User: The target is hypoxanthine phosphoribosyltransferase from candidate division WS6 bacterium 34_10, and the binder is a nanobody.

Target sequence: MIENNSENEAVYEVLLTEDQISERICELGDEIIEDYKDSDKELILVGILNGAYMFTSDLSKRLEPLSPYVDFIGFSSYPEGEKPNQLPELRLDTKLNIDGKNVIIVEDIVDTGHSIHEAKELLSRKNPNSIKVCSLLSKPSRREIEVEIDYLGFEIPNYWVVGFGLDEDEQFRFNEKIYRKIVR

Starting nanobody: QVQLVETGGGLVQAGGSLRLSCAASGSTFSLLTMGWFRQAPGKEREFVATIYVVLGTTYYADSVKGRFTISRDNGKNMVYLQMHSLKPEDTAIYYCAAAHAYTEYDSSKYNYWGQGTQVTVSS

Co-folded model of the target and the binder:
Amino acid sequence: MIENNSENEAVYEVLLTEDQISERICELGDEIIEDYKDSDKELILVGILNGAYMFTSDLSKRLEPLSPYVDFIGFSSYPEGEKPNQLPELRLDTKLNIDGKNVIIVEDIVDTGHSIHEAKELLSRKNPNSIKVCSLLSKPSRREIEVEIDYLGFEIPNYWVVGFGLDEDEQFRFNEKIYRKIVR
Amino acid sequence: QVQLVETGGGLVQAGGSLRLSCAASGSTFSLLTMGWFRQAPGKEREFVATIYVVLGTTYYADSVKGRFTISRDNGKNMVYLQMHSLKPEDTAIYYCAAAHAYTEYDSSKYNYWGQGTQVTVSS
């Protein structure tokens, strides 16, 4: 448990241990291997930065039998409390050519669904053979648009979470566990 | 990849007690929630009790509060349902279930299910 011991400061408690996360990533990896082992198309993992950096790294290691390529995509963040009239700005596009290849978008968490929707739209224009979604977490109570998650790690309630790539103001990303924030 | 096996069901007189056990095997570290559901003949499956694996929090259906206790063996893949003050209305097939989700009563969120064990409470 991470605790800021002042009257109005947040308390953080463990939601997912490192062993739970590791075991689940192995299971997801096994599912992906089974689905792609006989494909004649190359596999590219496209991680959504920054949050998915740790999950993408660990998942890619599990997928060694498929020899996947690893690439990333990044969108601009909106300032907290603002809702711009425009779509998020693409800050980093994929480096690799995905035409005719199998793509798995790797996300740390799907809550509203907009990030996955935008990523799928962008990558679909590059004519991949397939696009699937792997997300470590889902918060379906926060959904604003429907998205399909082909490989889901864990489903959680509307908790504020940090660790394993997930942040609060760019902090906590390095933690091996995932913590939920308790506001008091 | 998780297998759940229930034991401990049987016939018991009203007012009696029974303890159900659920053994989980396979990839159990990835489980967040374990629980018990039941289904009486001609009825829909209903929530009985759940326990969050990491958080330790427990939840109960109103109909069993104060009579049933769900618990988990630390470091083991066993979940128990201790039942006291049993009533004929508790007669049902009891199912152990597990999820990769933090959830309580919503059976659709549970990924794994046991085969069930019969509990019969005679008057």

What is the site like?

Advisor: The target offers a polar helix bearing Q20, E23, R24 and E27, a hydrophobic strand from V14 to L16, and a loop containing F154, E155 and P157. The nanobody's CDR1 loop lies mainly against the helix, CDR2 by the strand, and CDR3 along the target loop.

All structures and binding effects here come from computation rather than measurement. Numbering is sequential along each chain, not an antibody scheme. Each trial mutates the baseline, the best nanobody so far.

User: Does the S27D, L55F, A101R variant gain or lose affinity against the start?

Advisor: It loses a great deal of predicted affinity. Originally, binder S27 hydrogen-bonds to target E23, while L55 and A101 rest against target E13 and E155. The variant cannot be placed reliably, so its contacts are unknown. Aspartate may repel target E23, but no mutation is isolated.

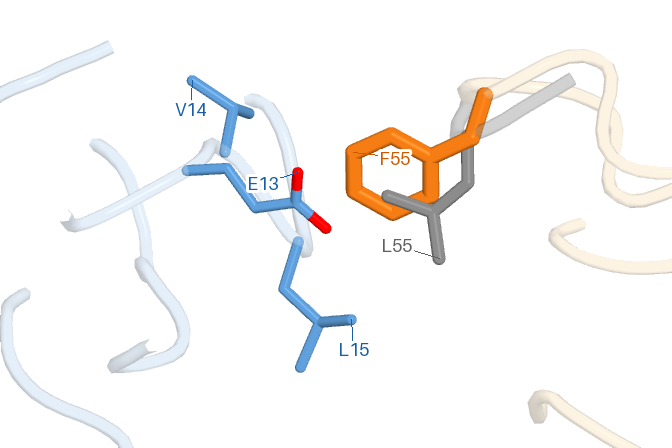
L55F overlaid on the earlier pose near target E13, V14 and L15, with the old side chain gray, the new orange and target residues blue. The close-ups each come from a single predicted structure, whose polar contacts are dashed; only those that persist from model to model count as bonds in the text.

User: Do L32V, V54F and H100E make it a weaker binder?

Advisor: Yes, far weaker in the prediction, with no dependable pose. Baseline L32 touches target L16 and F154, V54 grazes the strand, and H100 hydrogen-bonds to target R24 and the E155 backbone. Shortening residue 32 could cost hydrophobic contact, though the other mutations may matter as much.

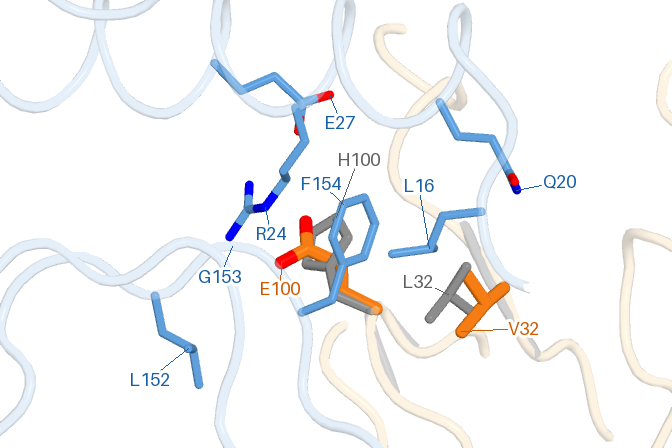
H100E and L32V overlaid on the earlier pose near target L16, R24 and F154.

User: Would I regret ordering S27M, L55F and A101E?

Advisor: Probably; predicted binding gets much worse, and the new contacts are uncertain. Methionine cannot replace serine's hydrogen bond to target E23, and glutamate at 101 may repel target E155. L55F recurs from the first trial, again with companions, so its role is unclear.

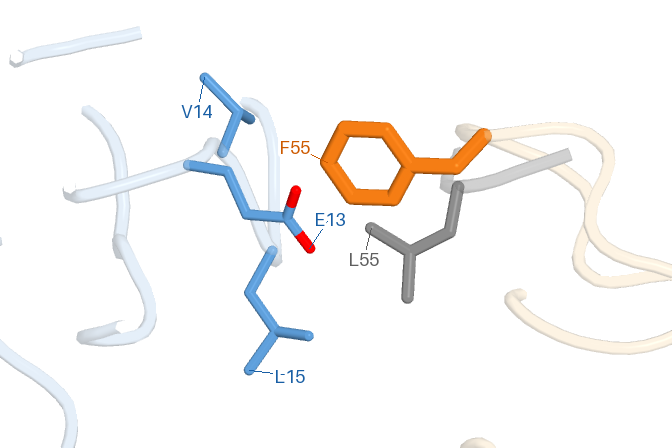
L55F overlaid on the earlier pose beside target E13, V14 and L15.

User: Rate F29S, H100Y, T103G and E104R together: helps, hurts, or neutral?

Advisor: Hurts badly, by prediction. Baseline F29 lies against target E23 and H100 against target R24, while binder T103 and E104 make no lasting contact. No trustworthy pose emerges. Lost packing at 29 or a looser CDR3 could be responsible.

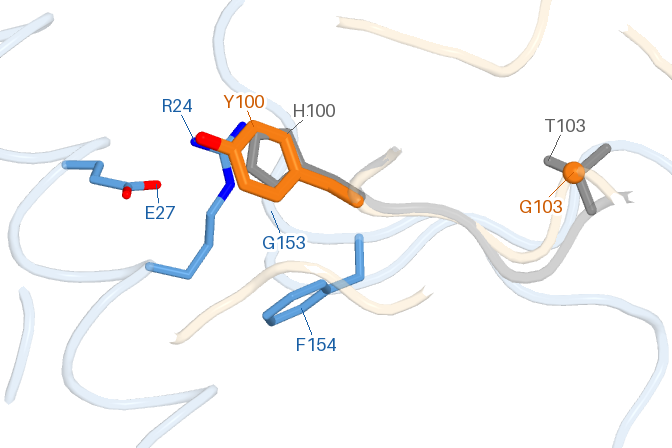
H100Y and T103G overlaid on the earlier pose near target R24, E27 and F154.

User: Before I put L32I on the order sheet, does it hurt binding?

Advisor: No, it is predicted to help greatly, and it becomes the baseline. Isoleucine touches target L16 and F154 just as leucine does, while binder S30 gains packing against target E23, and V54 against target V14. A differently branched side chain of the same size may seat the neighboring loops better.

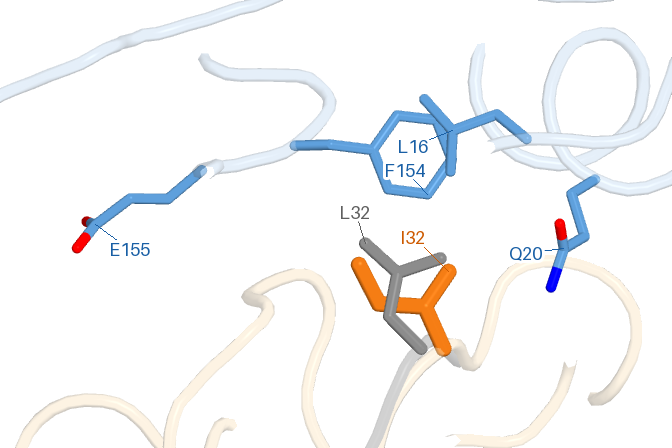
L32I beside target L16, Q20 and F154.

User: Does adding M34V, V54L, H100Y and Y110F gain or lose affinity?

Advisor: It gains predicted affinity, and all four carry forward. Where valine at 54 touches target V14, leucine also reaches L15 and T17, plausibly through its extra length. Tyrosine at 100 trades a hydrogen bond to target R24 for one to E27, keeping the R24 packing and E155 backbone bond.

Binder residues 34 and 110 make no steady contact before or after. Binder S27 loses its helix packing, and L31 its backbone bond to target Q20. No single mutation can take the credit, and H100Y also appears in an earlier losing combination.

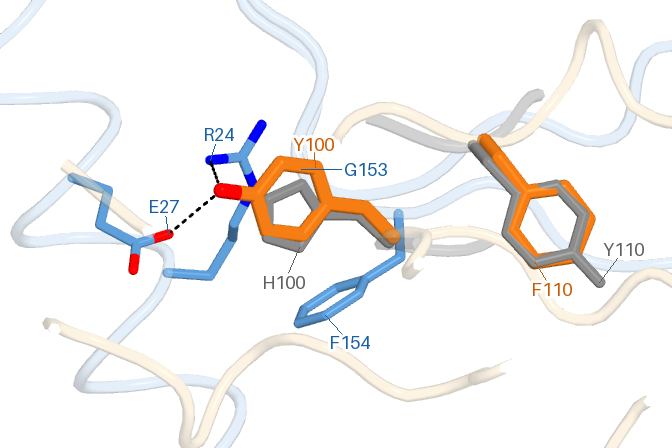
H100Y and Y110F with target R24, E27 and F154.

User: Might F29R, Y100D and A101N weaken binding?

Advisor: Yes, modelled binding is far weaker, without a reliable placement. Baseline F29, Y100 and A101 lean on target E23, R24 and E155, respectively. Removing two aromatic rings probably sacrifices packing, and aspartate may be unwelcome near target E27.

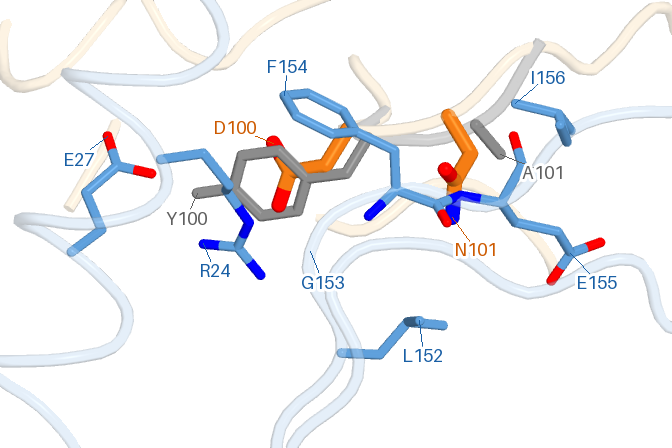
Y100D and A101N overlaid on the earlier pose near target R24, E27 and E155.

User: Is F29L with L55M and Y105D something I'd regret ordering?

Advisor: No, predicted binding improves, making this the baseline. Leucine at 29 keeps the contact with target E23 and adds D19, perhaps fitting the helix better. Binder residue 55 still only brushes the strand, and 105 still has no steady contact. Binder Y100 loses its hydrogen bond to target E27, so that bond seems dispensable. The trial does not separate the three mutations.

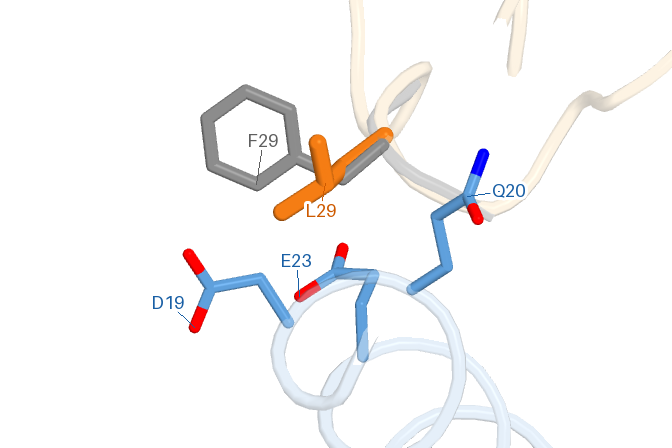
F29L beside target D19, Q20 and E23.

User: Do S30R, L54Y, Y100F and A101T help, hurt, or change nothing?

Advisor: They hurt predicted binding severely. Baseline S30 nestles among target E23, R24 and F154 and hydrogen-bonds to E27, so arginine may not fit. The larger residues at binder 54 and 101 could also crowd the strand and loop, but there is no dependable pose to check.

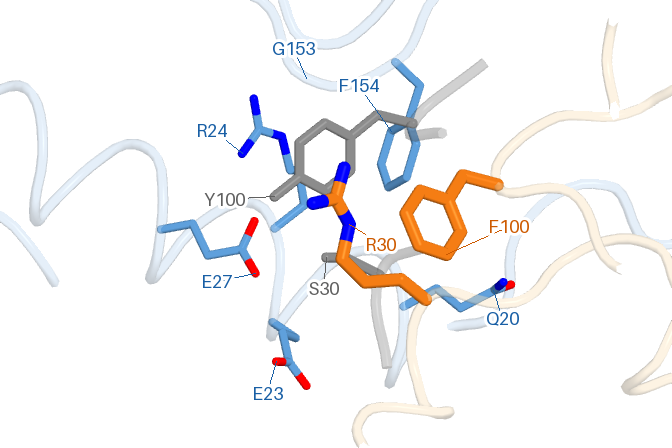
S30R and Y100F with target E23, R24, E27 and F154.

User: Before I order S27K, S30E, Y100K and Y102W, does binding suffer?

Advisor: Yes, heavily in the prediction, and the pose is uncertain. Baseline Y102 lies against target L15 and P157 and hydrogen-bonds to the L15 and E155 backbones. Tryptophan is bulkier and lacks the hydroxyl. Glutamate at 30 near target E27, and lysine at 100 near target R24, could also bring like charges together.

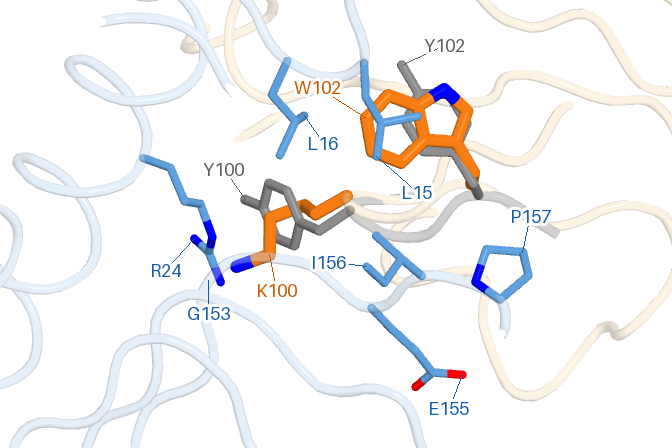
Y102W and Y100K overlaid on the earlier pose near target L15, R24 and P157.

User: Does S27N alone gain or lose affinity?

Advisor: Neither; predicted affinity is about the same, and the baseline keeps serine. Asparagine gives up the hydrogen bond to target E23 and only skims E23 and E27, suggesting that this bond contributes little.

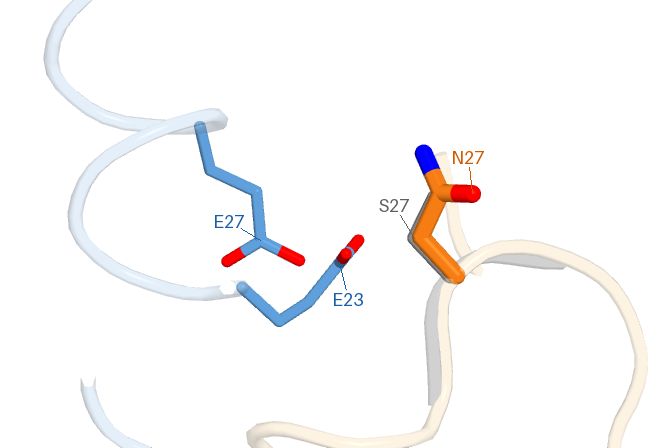
S27N beside target E23 and E27.

User: Would L29F, S30T and I32D make a weaker binder?

Advisor: Yes, a much weaker one is predicted, with no settled pose. Burying aspartate where isoleucine meets target L16 and F154 would probably be costly. The variant also restores phenylalanine at 29 and adds a methyl group at the closely surrounded position 30.

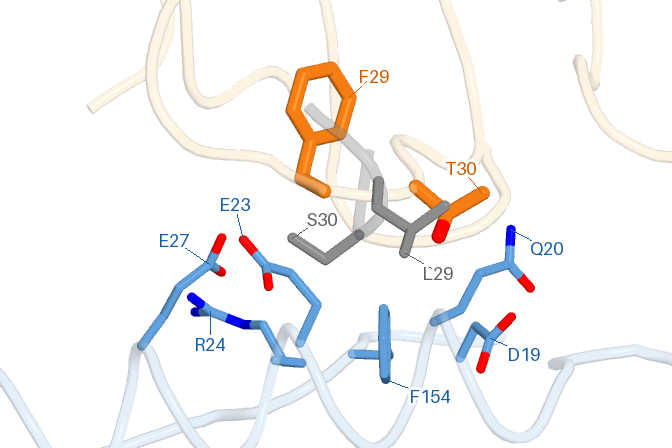
S30T and L29F overlaid on the earlier pose near target D19, E23 and E27.

User: Would I regret S27I, S30N, I32V and Y52R?

Advisor: Probably; computed binding falls sharply, leaving the new contacts unknown. Asparagine may disturb serine's bond from position 30 to target E27, and valine may underfill the space by target L16 and F154. Baseline Y52 hardly reaches target Y159, so its contacts say little about that mutation.

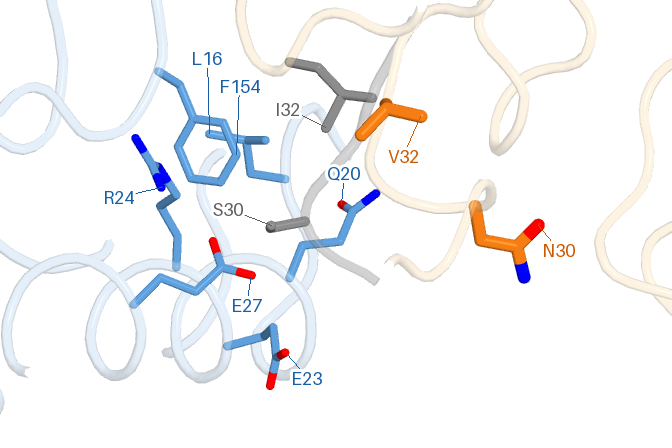
S30N and I32V overlaid on the earlier pose near target L16, E27 and F154.

User: How do you rate Y100L alone?

Advisor: It hurts predicted binding, so tyrosine stays. Leucine keeps the packing against target R24 and F154 and the backbone bond to E155. Binder S27 gains contact with target E27, while L29 loses target D19. These contacts do not clearly explain the drop, though a flat ring may suit arginine and phenylalanine better.

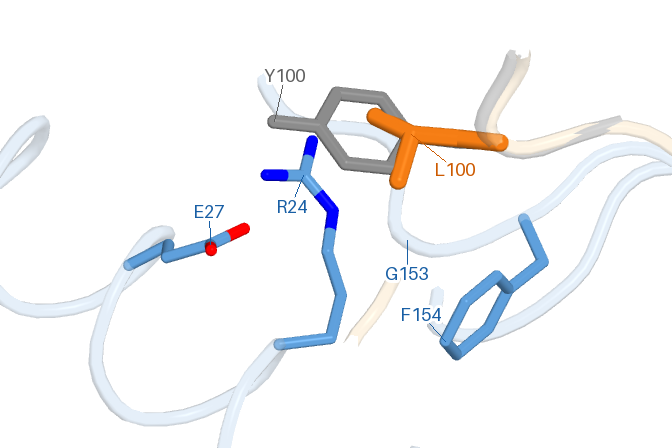
Y100L beside target R24, E27 and F154.

User: Before L29S, L54V and A101V go on the sheet, do they hurt?

Advisor: Yes, predicted binding suffers greatly, and no placement is convincing. The mutations shorten binder L29, which covers target D19 and E23, and binder L54, which spans target V14, L15 and T17. Lost packing is plausible, as is crowding of target E155 by valine at 101.

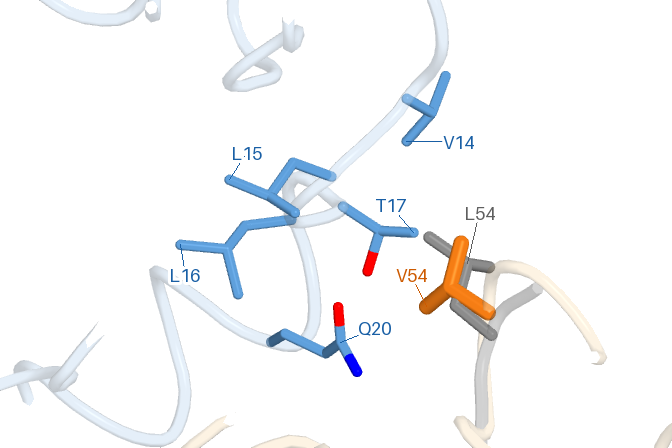
L54V beside target V14, L15 and T17.

User: Does the L29F, I32L, M55L, D106P variant gain or lose affinity?

Advisor: It loses a lot of predicted affinity and has no reliable pose. Three mutations restore starting residues, including position 32 against target L16 and F154, where isoleucine alone gives a large predicted gain. Binder D106 has no steady contact, but proline could distort CDR3.

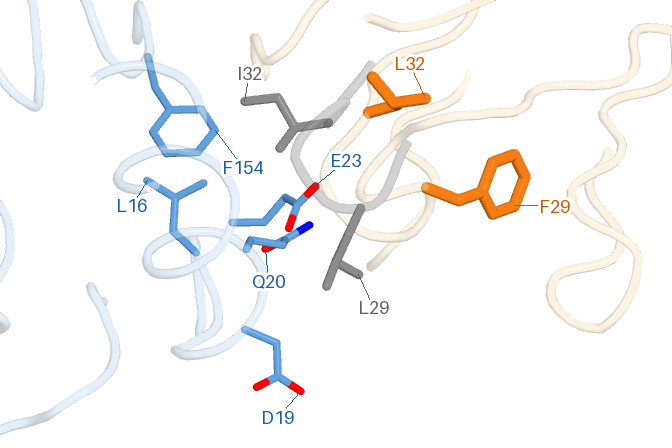
L29F and I32L overlaid on the earlier pose near target L16, D19, E23 and F154.

User: Which design is best overall, and what does this target want?

Advisor: The best carries F29L, L32I, M34V, V54L, L55M, H100Y, Y105D and Y110F. It is predicted to bind far better than the start, with a confidently modelled interface.

Final nanobody: QVQLVETGGGLVQAGGSLRLSCAASGSTLSLITVGWFRQAPGKEREFVATIYVLMGTTYYADSVKGRFTISRDNGKNMVYLQMHSLKPEDTAIYYCAAAYAYTEDDSSKFNYWGQGTQVTVSS

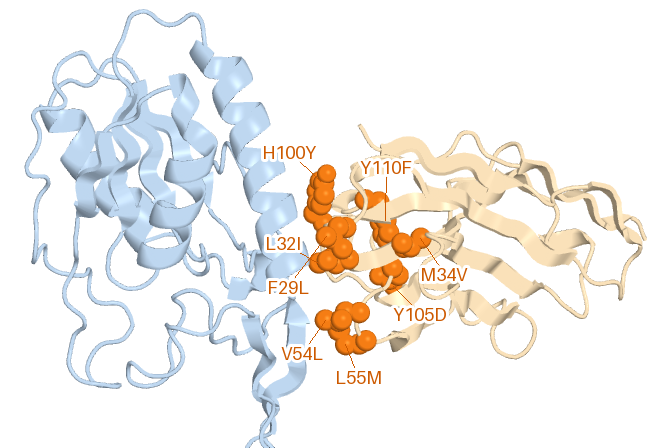
The final complex, with the target pale blue, the binder pale orange and side chains that differ from the start as orange spheres.

The predictions most clearly favor isoleucine at binder 32, against target L16 and F154, and tyrosine over leucine at 100, against target R24 and F154. Leucines at 29 and 54, covering the helix and strand, are favored within combinations. Binder Y100 and Y102 hold target E155 through backbone hydrogen bonds, and binder K109 forms a salt bridge with it. Position 27 accepts serine or asparagine.

The predictions also favor keeping binder S30 and A101 small and Y102 intact, and avoiding charges at 32 and 100. That advice is less certain, because each of those losses comes with other mutations.